The starting design is a helical minibinder of 65 residues, modelled against a hemerythrin-like domain-containing protein from Bacillota.

Target sequence: MLWKETYALGVPLIDGQHKELFSRVEAFFQVLRSKDTWEEKIPKLNETLEFMKGYVVEHFRDEEEYQKRINYPGYEAHEQIHSSMVQYVLEVSKEFEEAADNSEKLMQQFGGKLLAWLINHVAAEDQRIADYAKKEGGKVNGR

Starting binder sequence: NNMTRKEKTLKKLRKLRKQLKKKEPDIAFRLSYLIFYFEHTDIPDDDDESYGMADRTIKILEKYV

Co-folded model of the target and the binder:
Amino acid sequence: MLWKETYALGVPLIDGQHKELFSRVEAFFQVLRSKDTWEEKIPKLNETLEFMKGYVVEHFRDEEEYQKRINYPGYEAHEQIHSSMVQYVLEVSKEFEEAADNSEKLMQQFGGKLLAWLINHVAAEDQRIADYAKKEGGKVNGR
Amino acid sequence: NNMTRKEKTLKKLRKLRKQLKKKEPDIAFRLSYLIFYFEHTDIPDDDDESYGMADRTIKILEKYV
């Protein structure tokens, strides 16, 4: 399992969404390595792309709302990282629909970048947000 | 050193995959796709975002070696 408990931020909604994202990435890799023909894999991989296009937008919105609630000073830089990933997923999805010859290679490349991005997002970028929240909680008298 | 930034990154990723094999075989296997990405994507040496992402991923995953 790609999810690690050390990735948890202590924010139940966000932690649940991160677990779901890791689960979907894991399913994506299982489709890629399966015995199915490429033609059989395509609709299963499209399910992941459609999920990512909708779910990451909702997830990023929830994270950004959390950042605003705690007055996280890095929210603008973090929002830009989110926007870049949404754009990447849309571009890959469009390229996958249009590719005749290289669609398997494209999905293998996407899987690799998606894994690295998700690990960075959850285990580094979002940890900095959680660390900030802990320091502010320790500084606030009574709250 | 005469190695390109891509070649240095691939060497680090392959080393990490080998080191993770015993404790984290699922992660080690999935790193093959990140290696594939760097092998088959035209990533210029000045793409600090792509190489930075790889370096941070390596640093994070080294904890599980």

The binder meets the target mainly through its second and third helices. On the second, Tyr33, Leu34, Phe36 and Tyr37 cover the target helix from Lys105 to Ala116, with Tyr33 also reaching target Phe29 and Leu32. On the third, Met53, Arg56, Thr57, Ile60 and Leu61 follow the target from Ala116 to Ala123. All structures and effects described here are computed predictions, plausible but untested by experiment.

The first candidate changes glutamate 24 to asparagine and tyrosine 37 to leucine, and is predicted to be very harmful. Binder Glu24 had formed a salt bridge with target Lys4, while Tyr37 lay against target Gln109 and Lys113. The variant has no reliable placement, so the lost charge and the lost ring are both suspects.

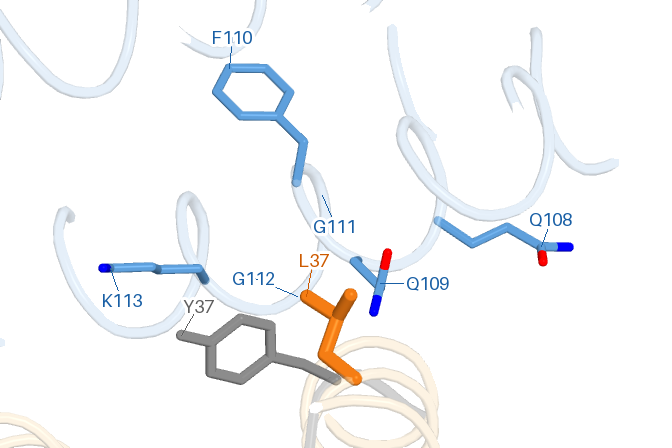
Tyrosine 37 to leucine is overlaid on the earlier pose near target Gln109 and Lys113, with the old side chain gray, the new one orange and target residues blue. The close-ups each come from a single predicted structure, whose polar contacts are dashed; a bond that most other predictions lack is treated as absent in the text.

Replacing isoleucine 27 with leucine, phenylalanine 29 with leucine and phenylalanine 36 with arginine is predicted to impair binding severely. Binder Ile27 only grazed the target and Phe29 touched target Arg33, but Phe36 rested on target Lys105, Gln108 and Gln109. No dependable pose emerges. An arginine beside that lysine could be repelled, although its effect is not isolated.

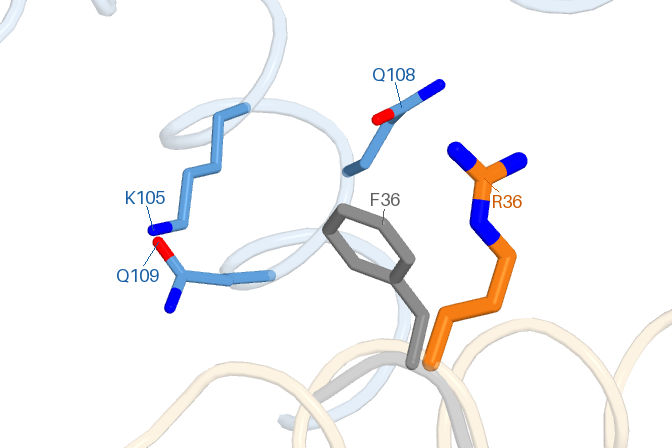
Phenylalanine 36 to arginine is superimposed on the earlier pose beside target Lys105, Gln108 and Gln109.

Changing tyrosine 33 to phenylalanine and tyrosine 37 to glutamate gives a candidate that scores far below the starting design. Both new side chains keep their predecessors' neighbours, so the contacts do not explain the drop. Glutamate might seem suited to target Lys113, yet it forms no salt bridge and offers less packing surface than a ring.

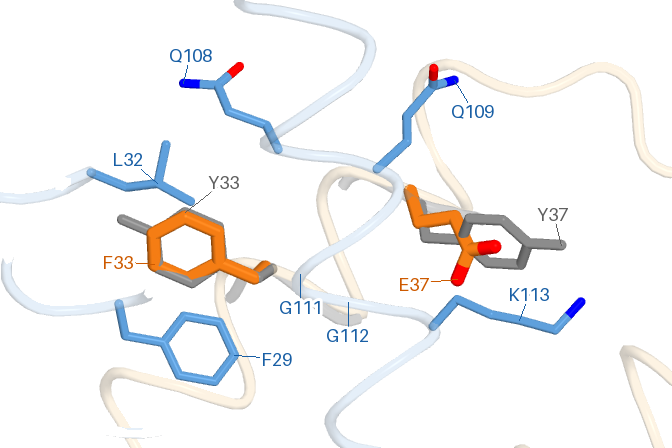
Tyrosine 33 to phenylalanine and tyrosine 37 to glutamate are shown with target Phe29, Leu32, Gln109 and Lys113.

The combination of isoleucine 27 to threonine, leucine 34 to serine and tyrosine 37 to phenylalanine is also predicted to be strongly harmful. Binder position 27 stays peripheral, and Phe37 preserves the tyrosine's packing. Ser34 hydrogen-bonds to the backbone of target Gly112 but loses the leucine's contact with Ala116, probably a poor exchange on so nonpolar a patch.

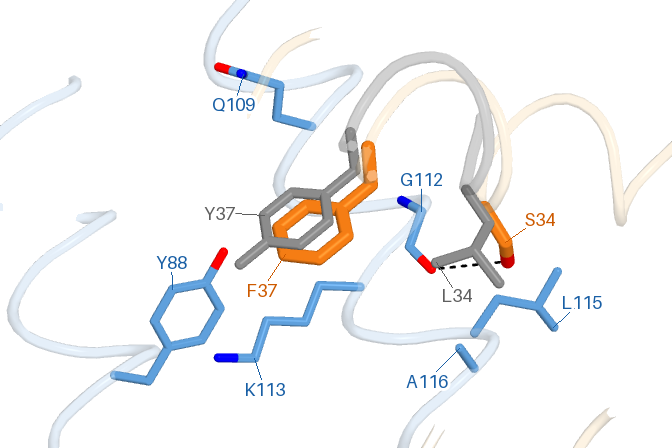
Leucine 34 to serine and tyrosine 37 to phenylalanine appear against target Gln109, Gly112, Lys113 and Ala116.

Aspartate 26 to glutamate, together with phenylalanine 29 to alanine, is predicted to improve binding. Binder Glu26 retains the hydrogen bond to the backbone of target Met1 and remains near the like-charged target Glu26. Ala29 gives up the contact with target Arg33, while binder Thr57 gains a hydrogen bond to the backbone of target Ala116. Removing the ring may let the binder settle differently. Both replacements are carried forward.

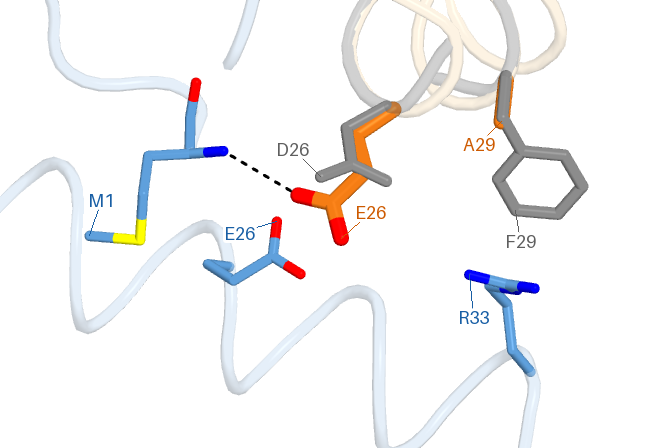
Aspartate 26 to glutamate and phenylalanine 29 to alanine are drawn with target Met1, Glu26 and Arg33.

On this new background, glutamate 49 to tyrosine with methionine 53 to glutamine scores far below the best design so far. Binder Glu49 had no stable partner, whereas Met53 lay on target Ala116 and Trp117. A polar amide may cover these less well, but the model cannot place the variant with confidence.

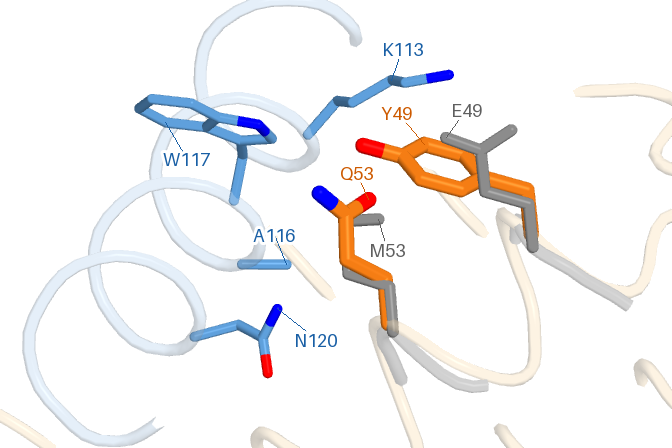
Glutamate 49 to tyrosine and methionine 53 to glutamine are shown near target Ala116, Trp117 and Asn120.

A candidate with arginine 30 to aspartate, arginine 56 to serine and isoleucine 60 to valine is predicted to be harmless, with no clear gain. Binder Arg30 had paired with target Glu26 while lying close to the positive target Arg33. Aspartate pairs with Arg33 instead and loses target Leu2, so the changes may cancel. Binder Ser56 keeps the hydrogen bond to target Asn120, and Val60 adds target Tyr7 to its neighbours.

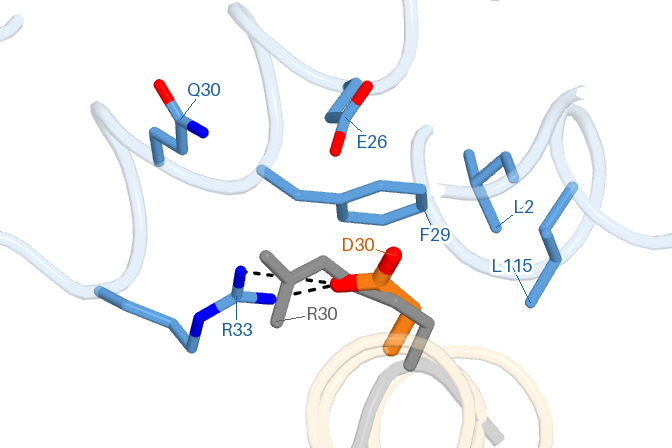
Arginine 30 to aspartate is shown among target Leu2, Glu26, Phe29 and Arg33.

Phenylalanine 36 to tyrosine, methionine 53 to glycine and leucine 61 to phenylalanine are together predicted to impair binding greatly. The original residues packed on target Lys105, Gln108 and Gln109, on Ala116 and Trp117, and on Ile119, respectively. No convincing pose remains. Glycine removes a side chain and tends to destabilize helices, though either enlarged residue could also fit poorly.

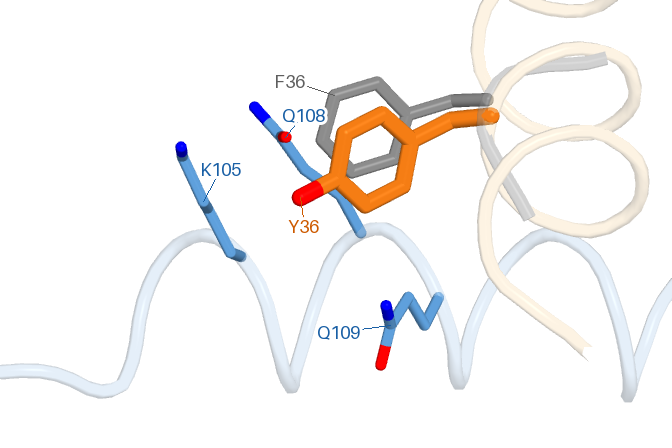
Phenylalanine 36 to tyrosine is drawn with target Lys105, Gln108 and Gln109.

With arginine 30 to serine and methionine 53 to arginine, the candidate scores level with the best design so far. Binder Ser30 still touches target Phe29, shedding both the salt bridge and the nearby like charge. Arg53 covers target Ala116 and Trp117 and reaches Asn120, suggesting that its long aliphatic stem can stand in for methionine.

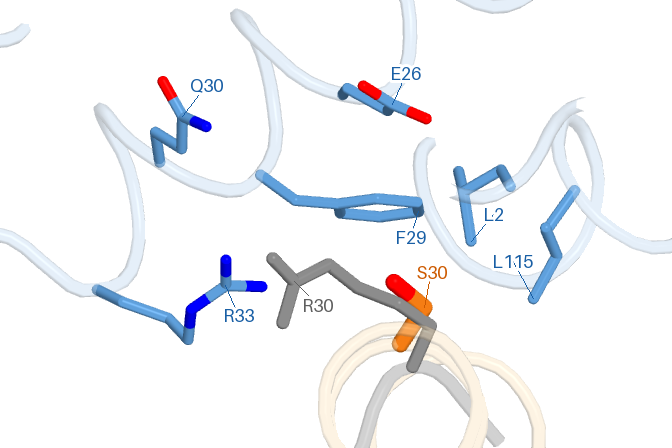
Arginine 30 to serine is pictured beside target Glu26, Phe29 and Arg33.

Tyrosine 33 to histidine, paired with phenylalanine 36 to methionine, is predicted to be very harmful. Binder His33 no longer reaches target Leu32, and Met36 loses target Lys105. The hydrogen bonds from binder His40 and Thr41 to target Gln109 also disappear, so the two original rings may help to seat this whole end of the helix.

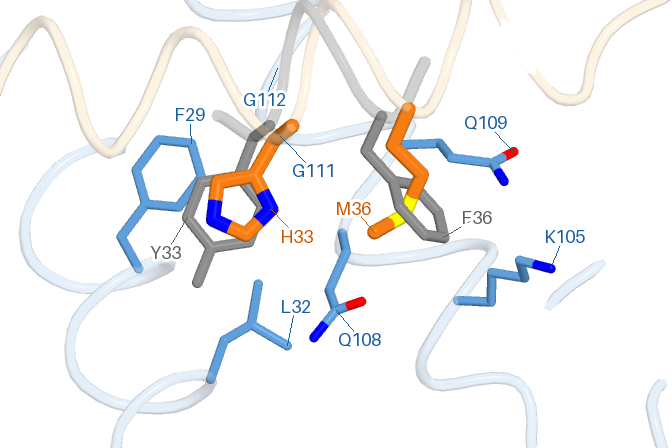
Tyrosine 33 to histidine and phenylalanine 36 to methionine are shown with target Phe29, Leu32, Lys105 and Gln108.

Phenylalanine 36 to tryptophan with methionine 53 to valine scores far below the best design so far. Its position on the target is uncertain. Tryptophan may be too bulky for the site beside target Lys105 and Gln108, and the short, branched valine may fall short of target Trp117.

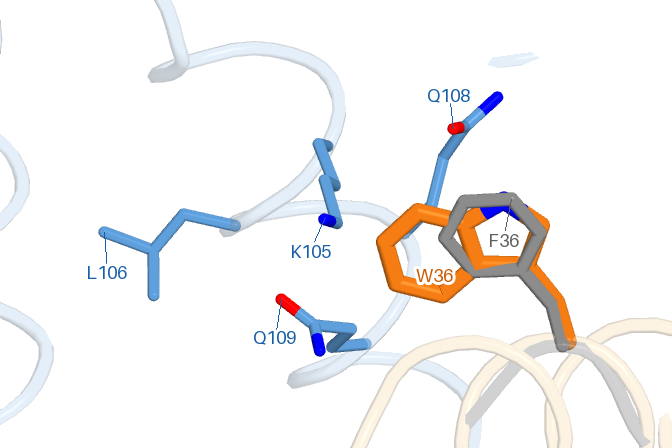
Phenylalanine 36 to tryptophan is overlaid on the earlier pose next to target Lys105, Gln108 and Gln109.

Changing glutamate 24 to glutamine and tyrosine 37 to lysine is predicted to impair binding sharply. Again the model finds no trustworthy arrangement. Glutamine cannot form the salt bridge with target Lys4, and lysine would put a positive charge where the ring lay on target Lys113. Either could contribute.

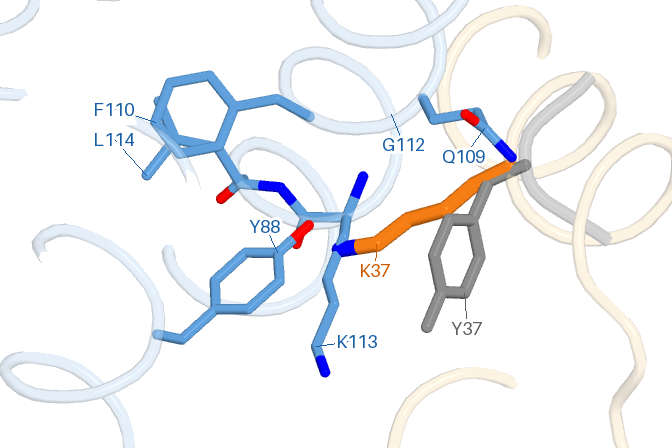
Tyrosine 37 to lysine is superimposed on the earlier pose near target Gln109, Gly112 and Lys113.

Glutamate 26 to glutamine and arginine 30 to methionine are predicted to be harmless but no more. Binder Gln26 exchanges its hydrogen bond to target Met1 for one to target Arg33, and Met30 packs on target Leu2, Glu26 and Phe29. Neutralizing both positions removes attraction and repulsion alike, which may explain the even result.

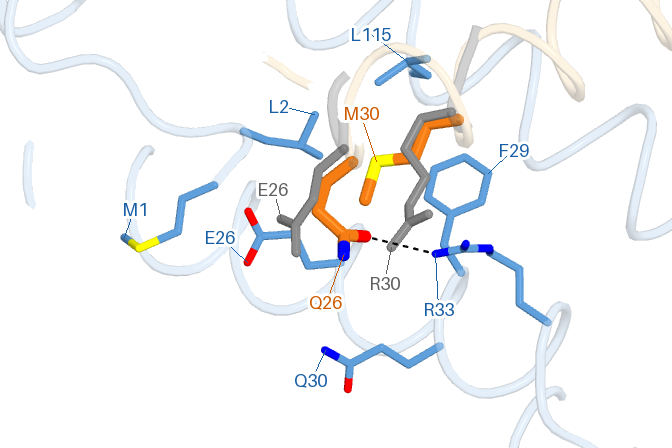
Glutamate 26 to glutamine and arginine 30 to methionine appear with target Met1, Leu2, Glu26, Phe29 and Arg33.

Arginine 30 to tyrosine, combined with isoleucine 60 to threonine, is predicted to be helpful. Binder Tyr30 spreads across target Leu2, Glu26, Phe29 and Arg33 and hydrogen-bonds to that glutamate. A neutral ring with a hydroxyl plausibly suits a patch holding both charges alongside hydrophobic residues. Thr60 keeps target Ile119 and trades Ala123 for Tyr7. Neither replacement is tested alone, and both are retained.

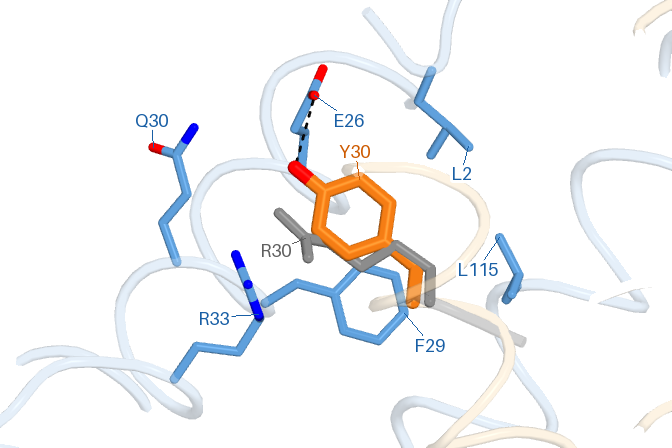
Arginine 30 to tyrosine is shown against target Leu2, Glu26, Phe29 and Arg33.

Glutamate 49 to tyrosine and methionine 53 to glutamine now recur, and are predicted to leave binding about unchanged. Binder Tyr49 only brushes target Lys113 and Trp117, while Gln53 keeps Trp117 and Asn120 but loses Lys113 and Ala116. The same pair was very harmful earlier, so the replacements at binder positions 30 and 60 seem to have made the interface more tolerant.

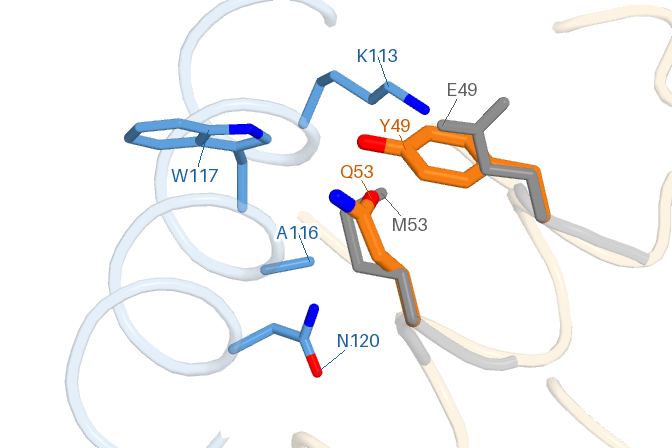
Glutamate 49 to tyrosine and methionine 53 to glutamine are drawn with target Lys113, Ala116, Trp117 and Asn120.

Tyrosine 37 to phenylalanine with glutamate 49 to tyrosine scores about the same as the best design so far. Binder Phe37 keeps the packing on target Gln109, Gly112 and Lys113, suggesting that the ring matters more than its hydroxyl. Tyr49 reaches target Ile81 and hydrogen-bonds to Trp117, without evident net benefit.

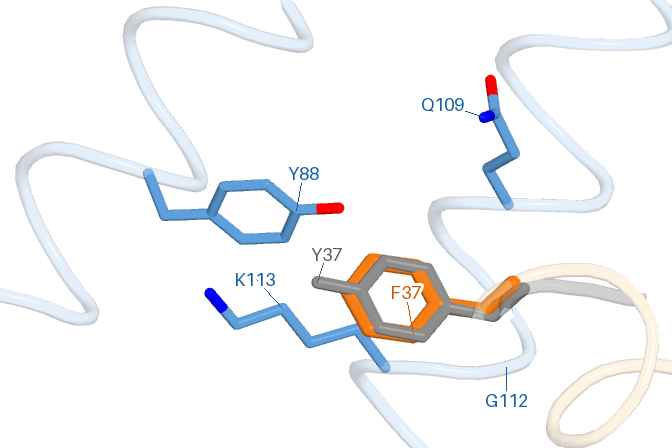
Tyrosine 37 to phenylalanine is pictured beside target Gln109, Gly112 and Lys113.

Leucine 13 to valine, glutamate 49 to tyrosine and serine 50 to threonine are together predicted to improve binding. Binder positions 13 and 50 make no lasting target contact before or after. Tyr49, however, now packs on target Ile81 and Glu125 and hydrogen-bonds to Asn120 and Glu125, and binder Arg56 gains a salt bridge to Glu125. Since Tyr49 brought no gain in earlier combinations, the other replacements may help to position it. All three are kept.

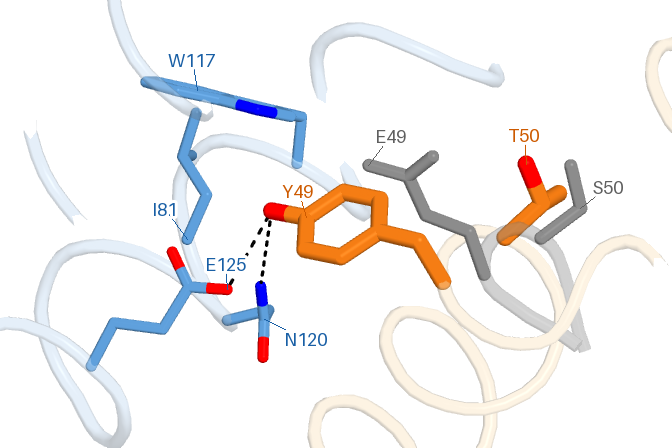
Glutamate 49 to tyrosine and serine 50 to threonine are shown with target Ile81, Trp117, Asn120 and Glu125.

Leucine 34 to histidine with threonine 57 to tryptophan is predicted to be strongly harmful. Like the earlier serine, binder His34 bonds to the backbone of target Gly112 and loses Ala116. Trp57 still packs on target Ala116 and Ile119 but forfeits threonine's backbone hydrogen bond. Binder Thr41 and Tyr49 also lose their bonds to target Gln109 and Asn120, respectively, as though the added bulk displaces the binder.

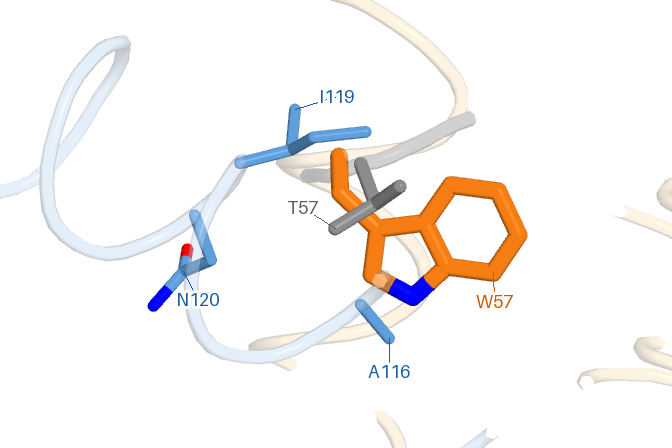
Threonine 57 to tryptophan is drawn against target Ala116, Ile119 and Asn120.

The best design overall therefore carries Val13, Glu26, Ala29, Tyr30, Tyr49, Thr50 and Thr60. It scores far above the starting design, and its interface is predicted with confidence.

Final binder sequence: NNMTRKEKTLKKVRKLRKQLKKKEPEIAAYLSYLIFYFEHTDIPDDDDYTYGMADRTIKTLEKYV

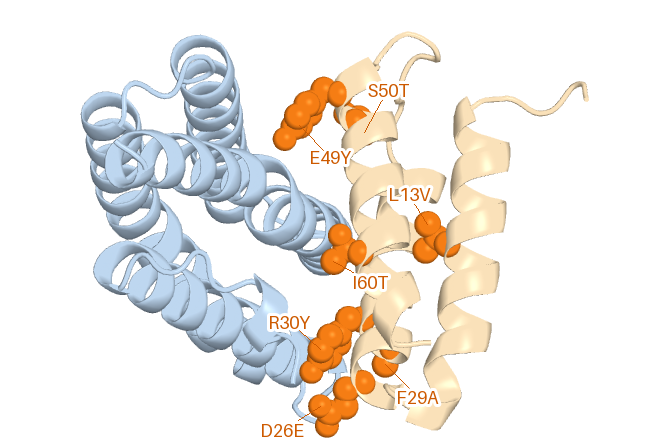
The final complex shows the target in pale blue and the binder in pale orange, with side chains that differ from the start as orange spheres.

For this target, the predictions favor a core of aromatic and hydrophobic residues on the binder's second helix: Tyr33 against target Phe29 and Leu32, Leu34 on target Ala116, Phe36 beside target Lys105 and Gln108, and tyrosine or phenylalanine at 37 over target Gln109 to Lys113. Nearby, they favor a small residue at binder position 29 and tyrosine at 30, between target Glu26 and Arg33. On the third helix, they favor a long side chain at 53 over target Trp117, compact residues at 57 and 60 against target Ile119, and, with suitable accompanying replacements, Tyr49 joining Arg56 at target Asn120 and Glu125.

The same predictions argue against polar residues at binder position 34, departures from Tyr33 or Phe36, non-aromatic residues at 37, glycine or valine at 53, tryptophan at 57 and loss of the charge on Glu24. Because every replacement came with others, these are tendencies of combinations, but they suggest that a new hydrogen bond is most useful when the packing around it is preserved.